Q: The target is thioredoxin from Methanosarcinaceae: MSKMDDLEAIRKKRLQELQRSLEARQYPAEPVVVTDTGFNQFISQYPLVVIDCWAQWCAPCRMLSPTIDQLASELQGKIVFGKLDTDHNPKTAQNMGISSIPTLLVFRQGHLVDRISGALPKQPLLQRLTPFIY

The starting nanobody, numbered sequentially, is: QVQLVESGGGLVQAGGSLRLSCAASGYTLSSYSMGWFRQAPGKEREGVAAMRVKSGYPLYADSVKGRFTISRDKGKNTVYLQMDSLKPEDTATYYCAAIRFTPYRYEILQWGQGTQVTVSS

Computed backbone of the complex, before any changes:
């Protein structure tokens, strides 16, 4: 590959990386609070949505919350995260068949494609979610 | 006076079952959300299962999913926790609680005194 071709490839890659960064800033960088009323609109609003179903009495749910916050920022533009308090939003919990918490619901284009039960550490959770991104 | 009294705890081998009961006096249990909590030595008290008053819909901590079942008997003013496939990790003091949910948090209105569950290997 000529030296001029190498420089053009580097420049093209840098432009593509900048474009992706600018597009990602259009998406939420923090988890969105989701309720019974707004649930269906939220899961359809973005191509890939993950809902953290939790309750205050659930200690593992509270331990998972910082991980969800970190992933929402790191995966801005790739995954939009929401948080659903199952105690205050029982209609969605019942309609989605949530029987245990924490549970993550993964939606692609408004359709449920995965359920992740339990509080996974960050890296196993990221490994579970990565196939939906790429 | 309002009291919650747990019973049904004991020593059981791993893989075994126990049924905890929580009887109330001074409360109509069907008028309140109810929960079971547990506390192992050296650990903080954690929620295990809860049942909302309005819907009666049960929710479980993931660690007990498929093994524990919360239910209530309105005629006896009693809430139960059926515990199957018990593991040594389930060893703890188990507490019944009457709960009020507010828009921002839950409040424990009353704790029971606790019943010990010990699961041997």
């Amino acid at each position: 590959m000529s030296k001029m071709d190498d420089l053009e490839a580097i420049r093209k890659k840098r432009l593509q990386e900048l474009q992706r960064s600018l597009e990602a800033r259009q998406y939420p960088a923090e988890p969105v609070v989701v309720t019974d009323t707004g649930f269906n609109q939220f899961i359809s609003q973005y191509p890939l949505v993950v809902i953290d179903c939790w309750a205050q009495w659930c200690a593992p749910c509270r331990m998972l919350s910082p991980t969800i916050d970190q992933l929402a920022s790191e995966l801005q533009g790739k995954i939009v995260f929401g948080k659903l308090d199952t105690d205050h939003n029982p209609k969605t919990a019942q309609n989605m068949g949530i029987s245990s918490i924490p549970t993550l619901l993964v939606f692609r284009q408004g359709h449920l494609v995965d359920r992740i039960s339990g509080a996974l550490p960050k890296q196993p959770l990221l490994q579970r979610l990565t196939p939906f991104i790429y | 006076q309002v009291q919650l009294v747990e019973s049904g705890g004991g020593l059981v081998q791993a893989g075994g079952s126990l049924r905890l009961s929580c009887a109330a006096s001074g409360y109509t249990l069907s008028s309140y959300s109810m929960g079971w909590f547990r506390q192992a030595p050296g650990k903080e008290r954690e929620g295990v299962a809860a049942m909302r008053v309005k819907s009666g819909y049960p929710l479980y901590a993931d660690s007990v999913k498929g093994r524990f079942t919360i239910s209530r008997d309105k005629g006896k003013n009693t809430v139960y926790l059926q515990m199957d496939s018990l593991k040594p990790e389930d060893t703890a003091t188990y507490y019944c609680a009457a709960i009020r949910f507010t828009p921002y948090r839950y409040e424990i209105l009353q704790w029971g005194q606790g019943t010990q569950v010990t699961v041997s290997s």

A: Every structure and outcome here is a computed prediction, with no experimental test behind it.

Q: What does Y106W do in the binder's CDR3?

A: The predicted effect is positive and large, so this becomes the working design. Tyr106 packs against the target's Gln56 and Trp57 and hydrogen-bonds to Gln56 through its backbone. Tryptophan keeps both partners and also bonds to Gln56. Its broader ring probably covers this patch more fully.

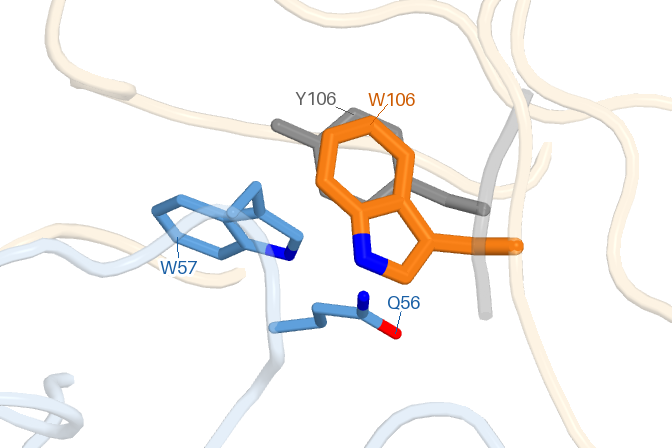
Y106W beside the target's Gln56 and Trp57, with the old side chain gray, the new one orange and target residues blue. Throughout, dashed lines are the polar contacts of just the one model drawn; the text counts only contacts that most of the models share.

Q: What about P103G in the same loop?

A: Its predicted effect is negative. Proline and glycine both only graze the target's His88, so contacts don't explain it. Glycine may leave the loop too flexible. Pro103 stays.

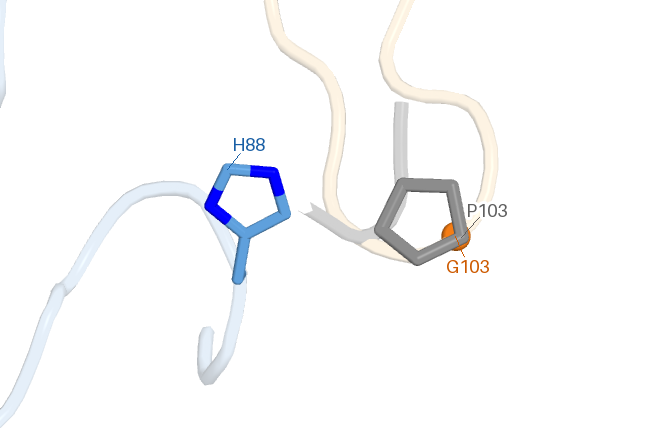
P103G near the target's His88.

Q: And L59M in CDR2, together with F101S in CDR3?

A: The predicted effect is positive, and both join the working design. Leu59 packs against the target's Trp57, Thr86, Ile98, Ser99 and Ile101. The longer, more flexible methionine keeps these and reaches Ser100 too, perhaps fitting this partly hydrophobic patch better. Ser101 replaces phenylalanine's packing on the target's Asp87 and His88 with a hydrogen bond to His88, while the binder's Trp106 loses its bond to Gln56. Neither mutation can be credited alone.

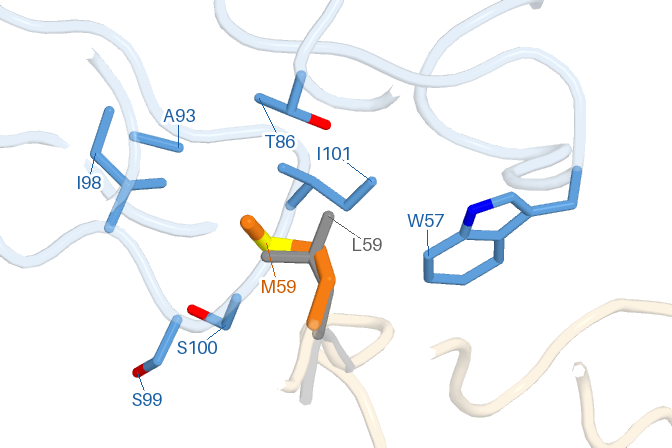
L59M among the target's Trp57, Thr86, Ile98, Ser99, Ser100 and Ile101.

Q: How does the candidate with S101N and P103V fare?

A: The predicted effect is neutral, and neither is kept. Asn101 retains serine's hydrogen bond to the target's His88, and also bonds to and packs against Asp87. Val103 brushes His88 as proline does. Extra contacts do not automatically make a better design.

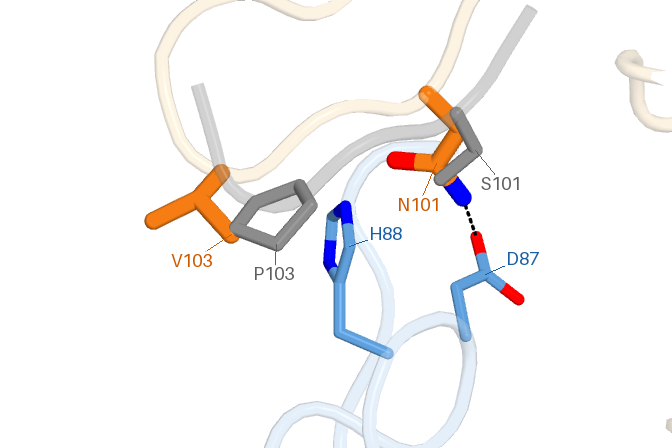
S101N and P103V beside the target's Asp87 and His88.

Q: Suppose Y57F in CDR2 is paired with P103T?

A: That comes out neutral in the predictions, leaving the working design unchanged. The binder's Tyr57 packs on the target's Ala93 and Gln94 and hydrogen-bonds to the backbone of Ala93 and Ile98. Phenylalanine, lacking the hydroxyl, loses those bonds but keeps the packing and adds Pro90, which may compensate. Thr103 still only skims the target's His88.

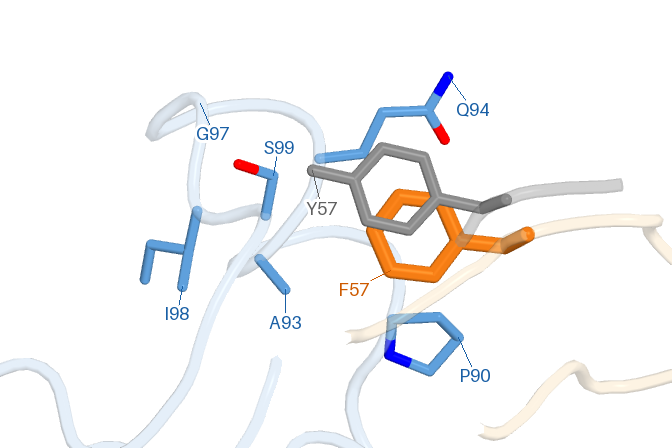
Y57F with the target's Pro90, Ala93, Gln94 and Ile98.

Q: What happens with P58V in CDR2 and T102K in CDR3?

A: A large negative effect is predicted, and both are dropped. Binder position 58 hardly meets the target's Ser99 either way, and position 102 keeps its backbone hydrogen bond to the target's His88. Nearby, the binder's Ser101 goes from bonding with His88 to merely packing on it, while Trp106 gains a backbone bond to the target's Gln56. These small shifts hardly account for so large a loss.

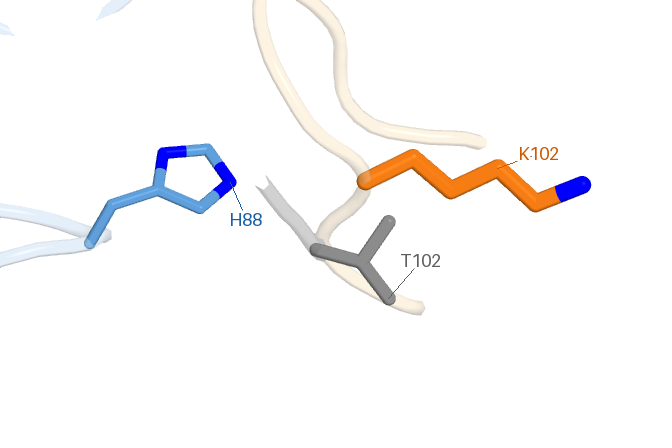
T102K beside the target's His88, in the candidate that also carries P58V.

Q: And T102K alone?

A: The predicted effect is negative, though less so, and Thr102 stays. The backbone bond to the target's His88 survives, but the binder's Ser101 again trades its hydrogen bond for packing. The long, charged lysine may unsettle the loop. The comparison suggests P58V adds harm of its own, possibly by removing proline's restraint on CDR2.

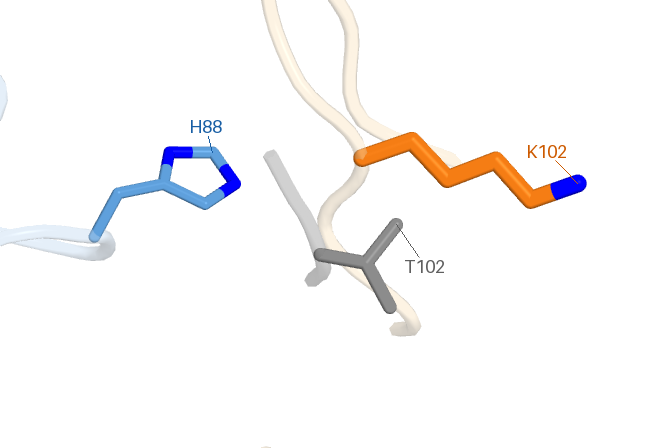
T102K alone, beside the target's His88.

Q: What does Y57D do?

A: It has a strongly negative predicted effect and is discarded. Tyrosine lies against the target's Ala93 and Gln94 and bonds to the backbone of Ala93 and Ile98, whereas the aspartate candidate has no reliable binding pose. A short, negative side chain probably cannot replace the ring's packing and is poorly matched to backbone carbonyls.

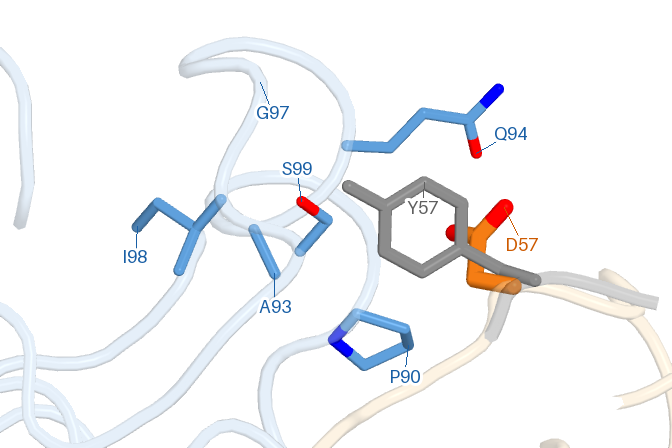
Y57D laid onto the earlier design's pose, near the target's Ala93, Gln94 and Ile98.

Q: How about M59L with P103T?

A: For this pair the predicted effect is negative and large, so neither is adopted. Leu59 keeps the target's Trp57, Thr86, Ile98 and Ser99 but loses methionine's contacts with Ser100 and Ile101. Thr103, like proline, just grazes the target's His88. Since P103T is tolerated alongside Y57F, the leucine is the likelier cause, though it isn't isolated here.

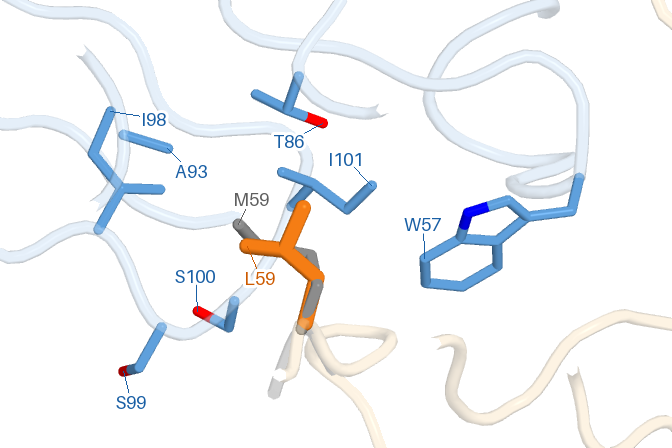
M59L among the target's Trp57, Thr86, Ile98, Ser99, Ser100 and Ile101.

Q: What comes of V53A in CDR2 with Y104P in CDR3?

A: A positive effect is predicted, and both are carried forward. Binder position 53 has no consistent target contact before or after. Tyr104 has none either, and proline only brushes the target's His88.

The larger changes lie elsewhere. The binder's Arg105 gains a backbone hydrogen bond to His88, and Trp106 now packs on the target's Asp87. Meanwhile, the binder's Tyr57 lets go of the target's Ala93, and Ser101 loses a bond to His88. Proline may favor a better-fitting loop shape, but the two mutations' contributions can't be separated.

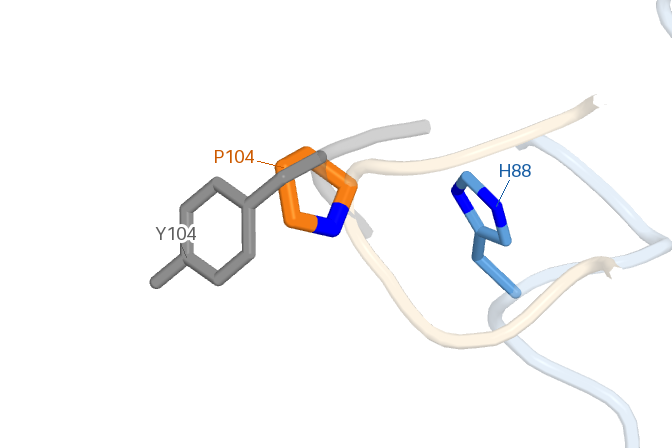
Y104P near the target's His88.

Q: What if CDR2 takes both R52E and M59T?

A: The predicted effect is strongly negative, and the candidate is set aside. The binder adopts a different pose. Arg52 bonds to the backbone of the target's Asp87 and packs on Pro90, while glutamate makes no lasting contact. Thr59 keeps only the target's Trp57 out of methionine's broad patch. Repulsion from Asp87 and lost packing could both contribute.

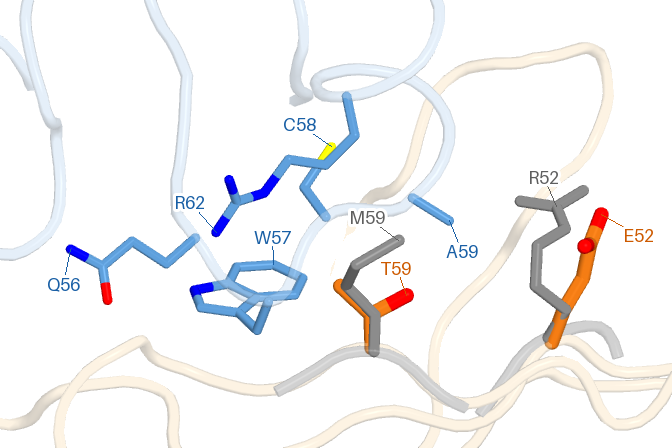
M59T and R52E with the old binder laid onto the new pose, near the target's Gln56, Trp57, Cys58, Ala59 and Arg62.

Q: And R52Y by itself?

A: Here the predicted effect is neutral, so Arg52 remains. Tyrosine hydrogen-bonds to the backbone of the target's Thr86 instead of Asp87, keeps Pro90, and adds packing on Thr86 and Ala93. The position apparently doesn't need a positive charge.

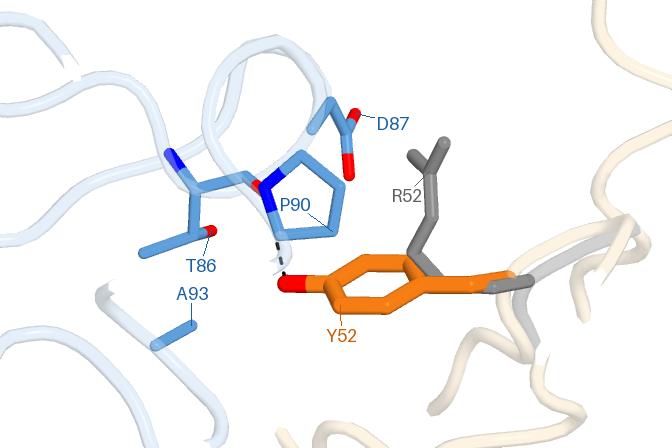
R52Y with the target's Thr86, Asp87, Pro90 and Ala93.

Q: How does Y57I combine with W106E?

A: The pair's predicted effect is large and negative, and neither is retained. Ile57 only grazes the target's Gln94, losing tyrosine's packing there and its packing and backbone bond with Ile98. Trp106 packs on the target's Gln56, Trp57 and Asp87 and bonds to Asp87. Glutamate bonds to Gln56 through its backbone but abandons Trp57 and presses a negative charge against Asp87. Lost aromatic packing and repulsion are both plausible causes.

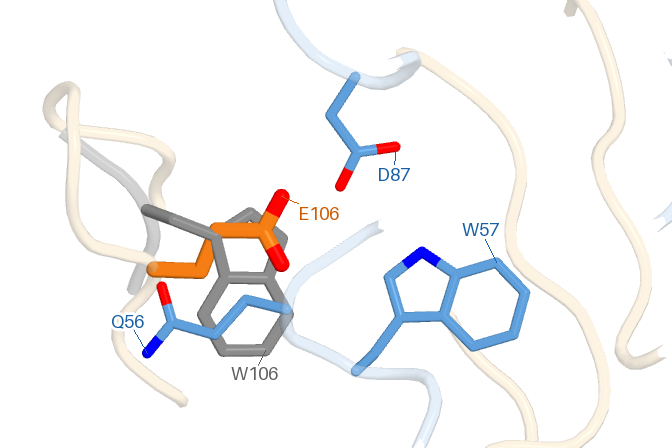
W106E beside the target's Gln56, Trp57 and Asp87.

Q: What about Y57G with T102P?

A: Negative is the predicted effect, so the working design stands. With no side chain, Gly57 loses the target's Ile98 and scarcely reaches Gln94. Pro102 gives up threonine's faint contact with the target's His88, and the binder's Arg105 loses its backbone bond there. The binder's Arg52 gains packing on the target's Asp87, apparently too little to compensate.

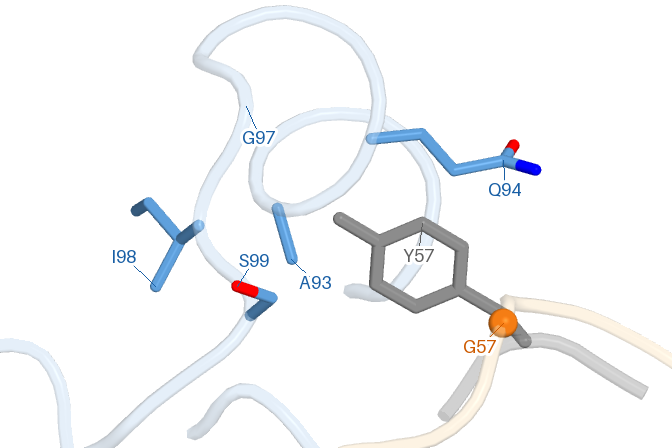
Y57G near the target's Ala93, Gln94 and Ile98.

Q: What do M59A and P104K do together?

A: They have a large negative predicted effect and are not kept. No dependable pose emerges, so new contacts can't be described. Alanine is presumably too small to span the target's Trp57, Thr86 and Ile98 through Ile101 as methionine does. Lysine replaces a proline that only brushes the target's His88 but may shape CDR3. Either could contribute.

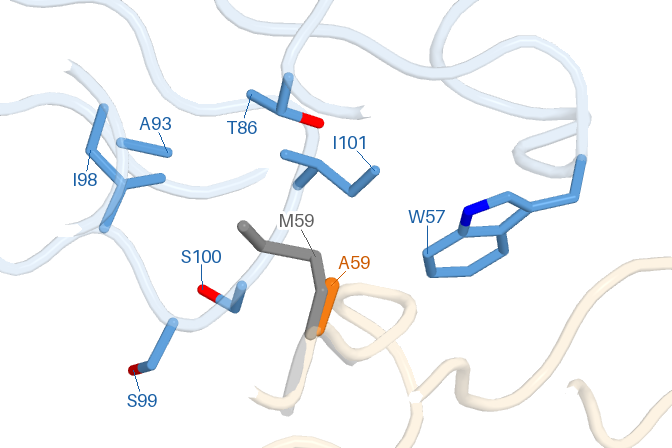
M59A laid onto the earlier design's pose, among the target's Trp57, Thr86, Ile98 and Ile101.

Q: What is the result of R52N?

A: The predicted effect is neutral, and arginine stays. Asparagine preserves both the hydrogen bond to the backbone of the target's Asp87 and the packing on Pro90. The binder's Tyr57 regains the target's Ala93, while its Asp62 loses the target's Ser117. As with tyrosine, an uncharged hydrogen-bond donor seems sufficient at position 52.

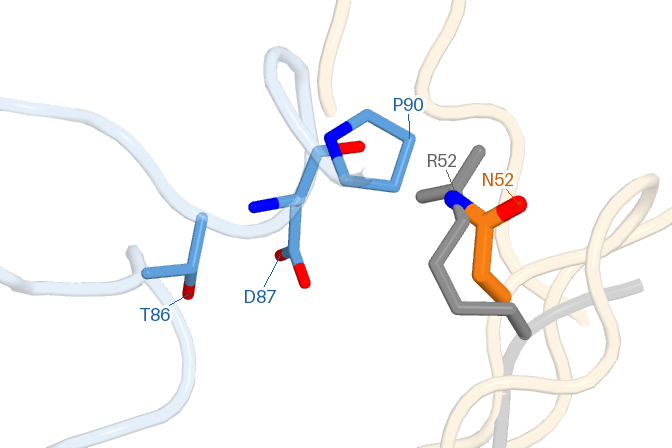
R52N with the target's Thr86, Asp87 and Pro90.

Q: And P103S?

A: This mutation has a neutral predicted effect and isn't adopted. In the current working design Pro103 packs on the target's His88, and serine does likewise. Proline's ring seems dispensable, so the earlier loss with glycine may reflect its unusual flexibility or its lack of a side chain.

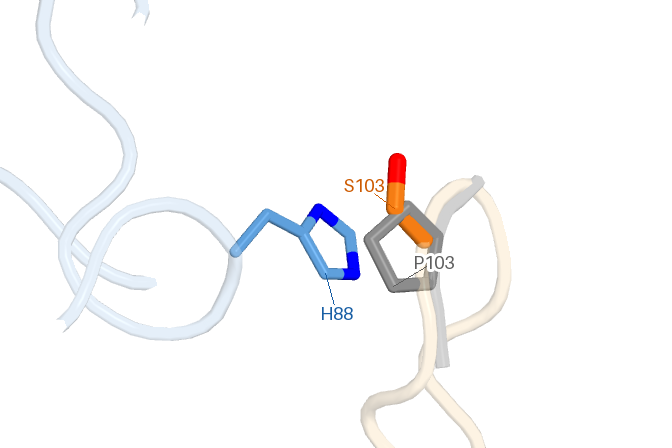
P103S beside the target's His88.

Q: How does Y57R fare with W106A?

A: The predicted effect is negative, and both are left out. Arg57 keeps the target's Gln94 and the bond to Ile98's backbone, and trades packing on Ile98 for packing and a backbone bond at Ala93. Ala106 loses all of tryptophan's contacts with the target's Gln56, Trp57 and Asp87, making only a backbone bond to Gln56. That loss is the likelier cause, though neither mutation appears alone.

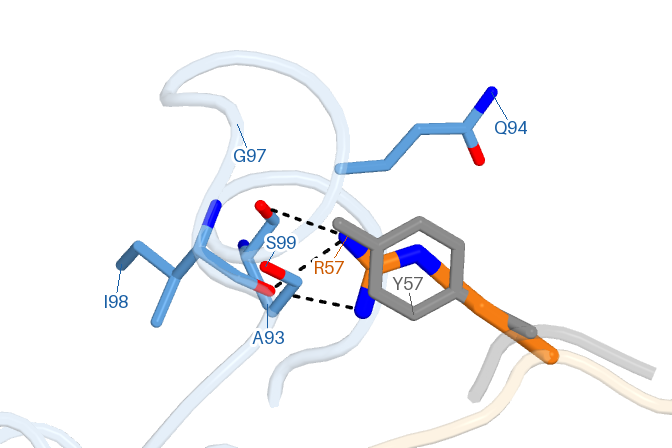
Y57R with the target's Ala93, Gln94 and Ile98.

Q: Which design is best overall?

A: The working design carrying V53A, L59M, F101S, Y104P and Y106W. Relative to the start, their combined predicted effect is large and positive, and the interface is modelled with confidence.

Its sequence is: QVQLVESGGGLVQAGGSLRLSCAASGYTLSSYSMGWFRQAPGKEREGVAAMRAKSGYPMYADSVKGRFTISRDKGKNTVYLQMDSLKPEDTATYYCAAIRSTPPRWEILQWGQGTQVTVSS

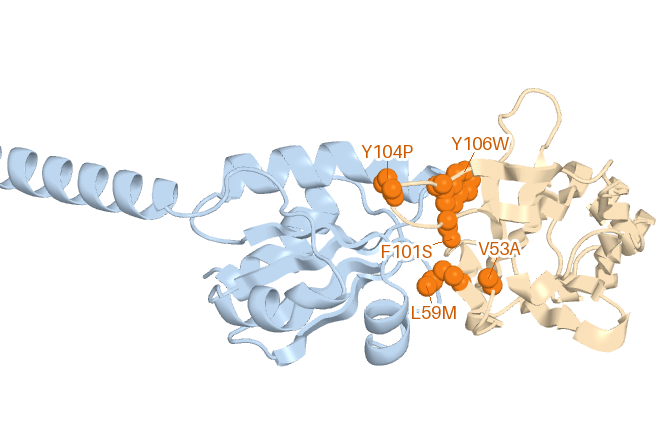
The whole final complex, with the target pale blue, the binder pale orange and side chains that differ from the start as orange spheres.

Q: What does this target want from a binder?

A: The predictions favor enclosing the target's Trp57 with the binder's Phe37, Ala50, Met59 and Trp106. Tryptophan at 106 is the clearest single gain. At 59 they favor methionine's long, flexible, nonpolar chain, which also reaches the target's Ile98 through Ile101. Next to it, the binder's framework residues Tyr60 and Asp62 make backbone-to-backbone hydrogen bonds with that stretch.

Binder position 57 appears to suit an aromatic ring against the target's Gln94. Position 52 accepts arginine, tyrosine or asparagine, each bonding to the target's backbone at Thr86 or Asp87. In CDR3, the favored loop has a small polar residue at 101 and proline at 104, with backbone bonds to the target's His88, though neither choice is isolated.

The predictions argue against aspartate at binder position 57, lysine at 102 and glycine at 103. From paired mutations, and so less certainly, they also disfavor shorter side chains at 59 or 106, valine at 58, and negative charges close to the target's Asp87.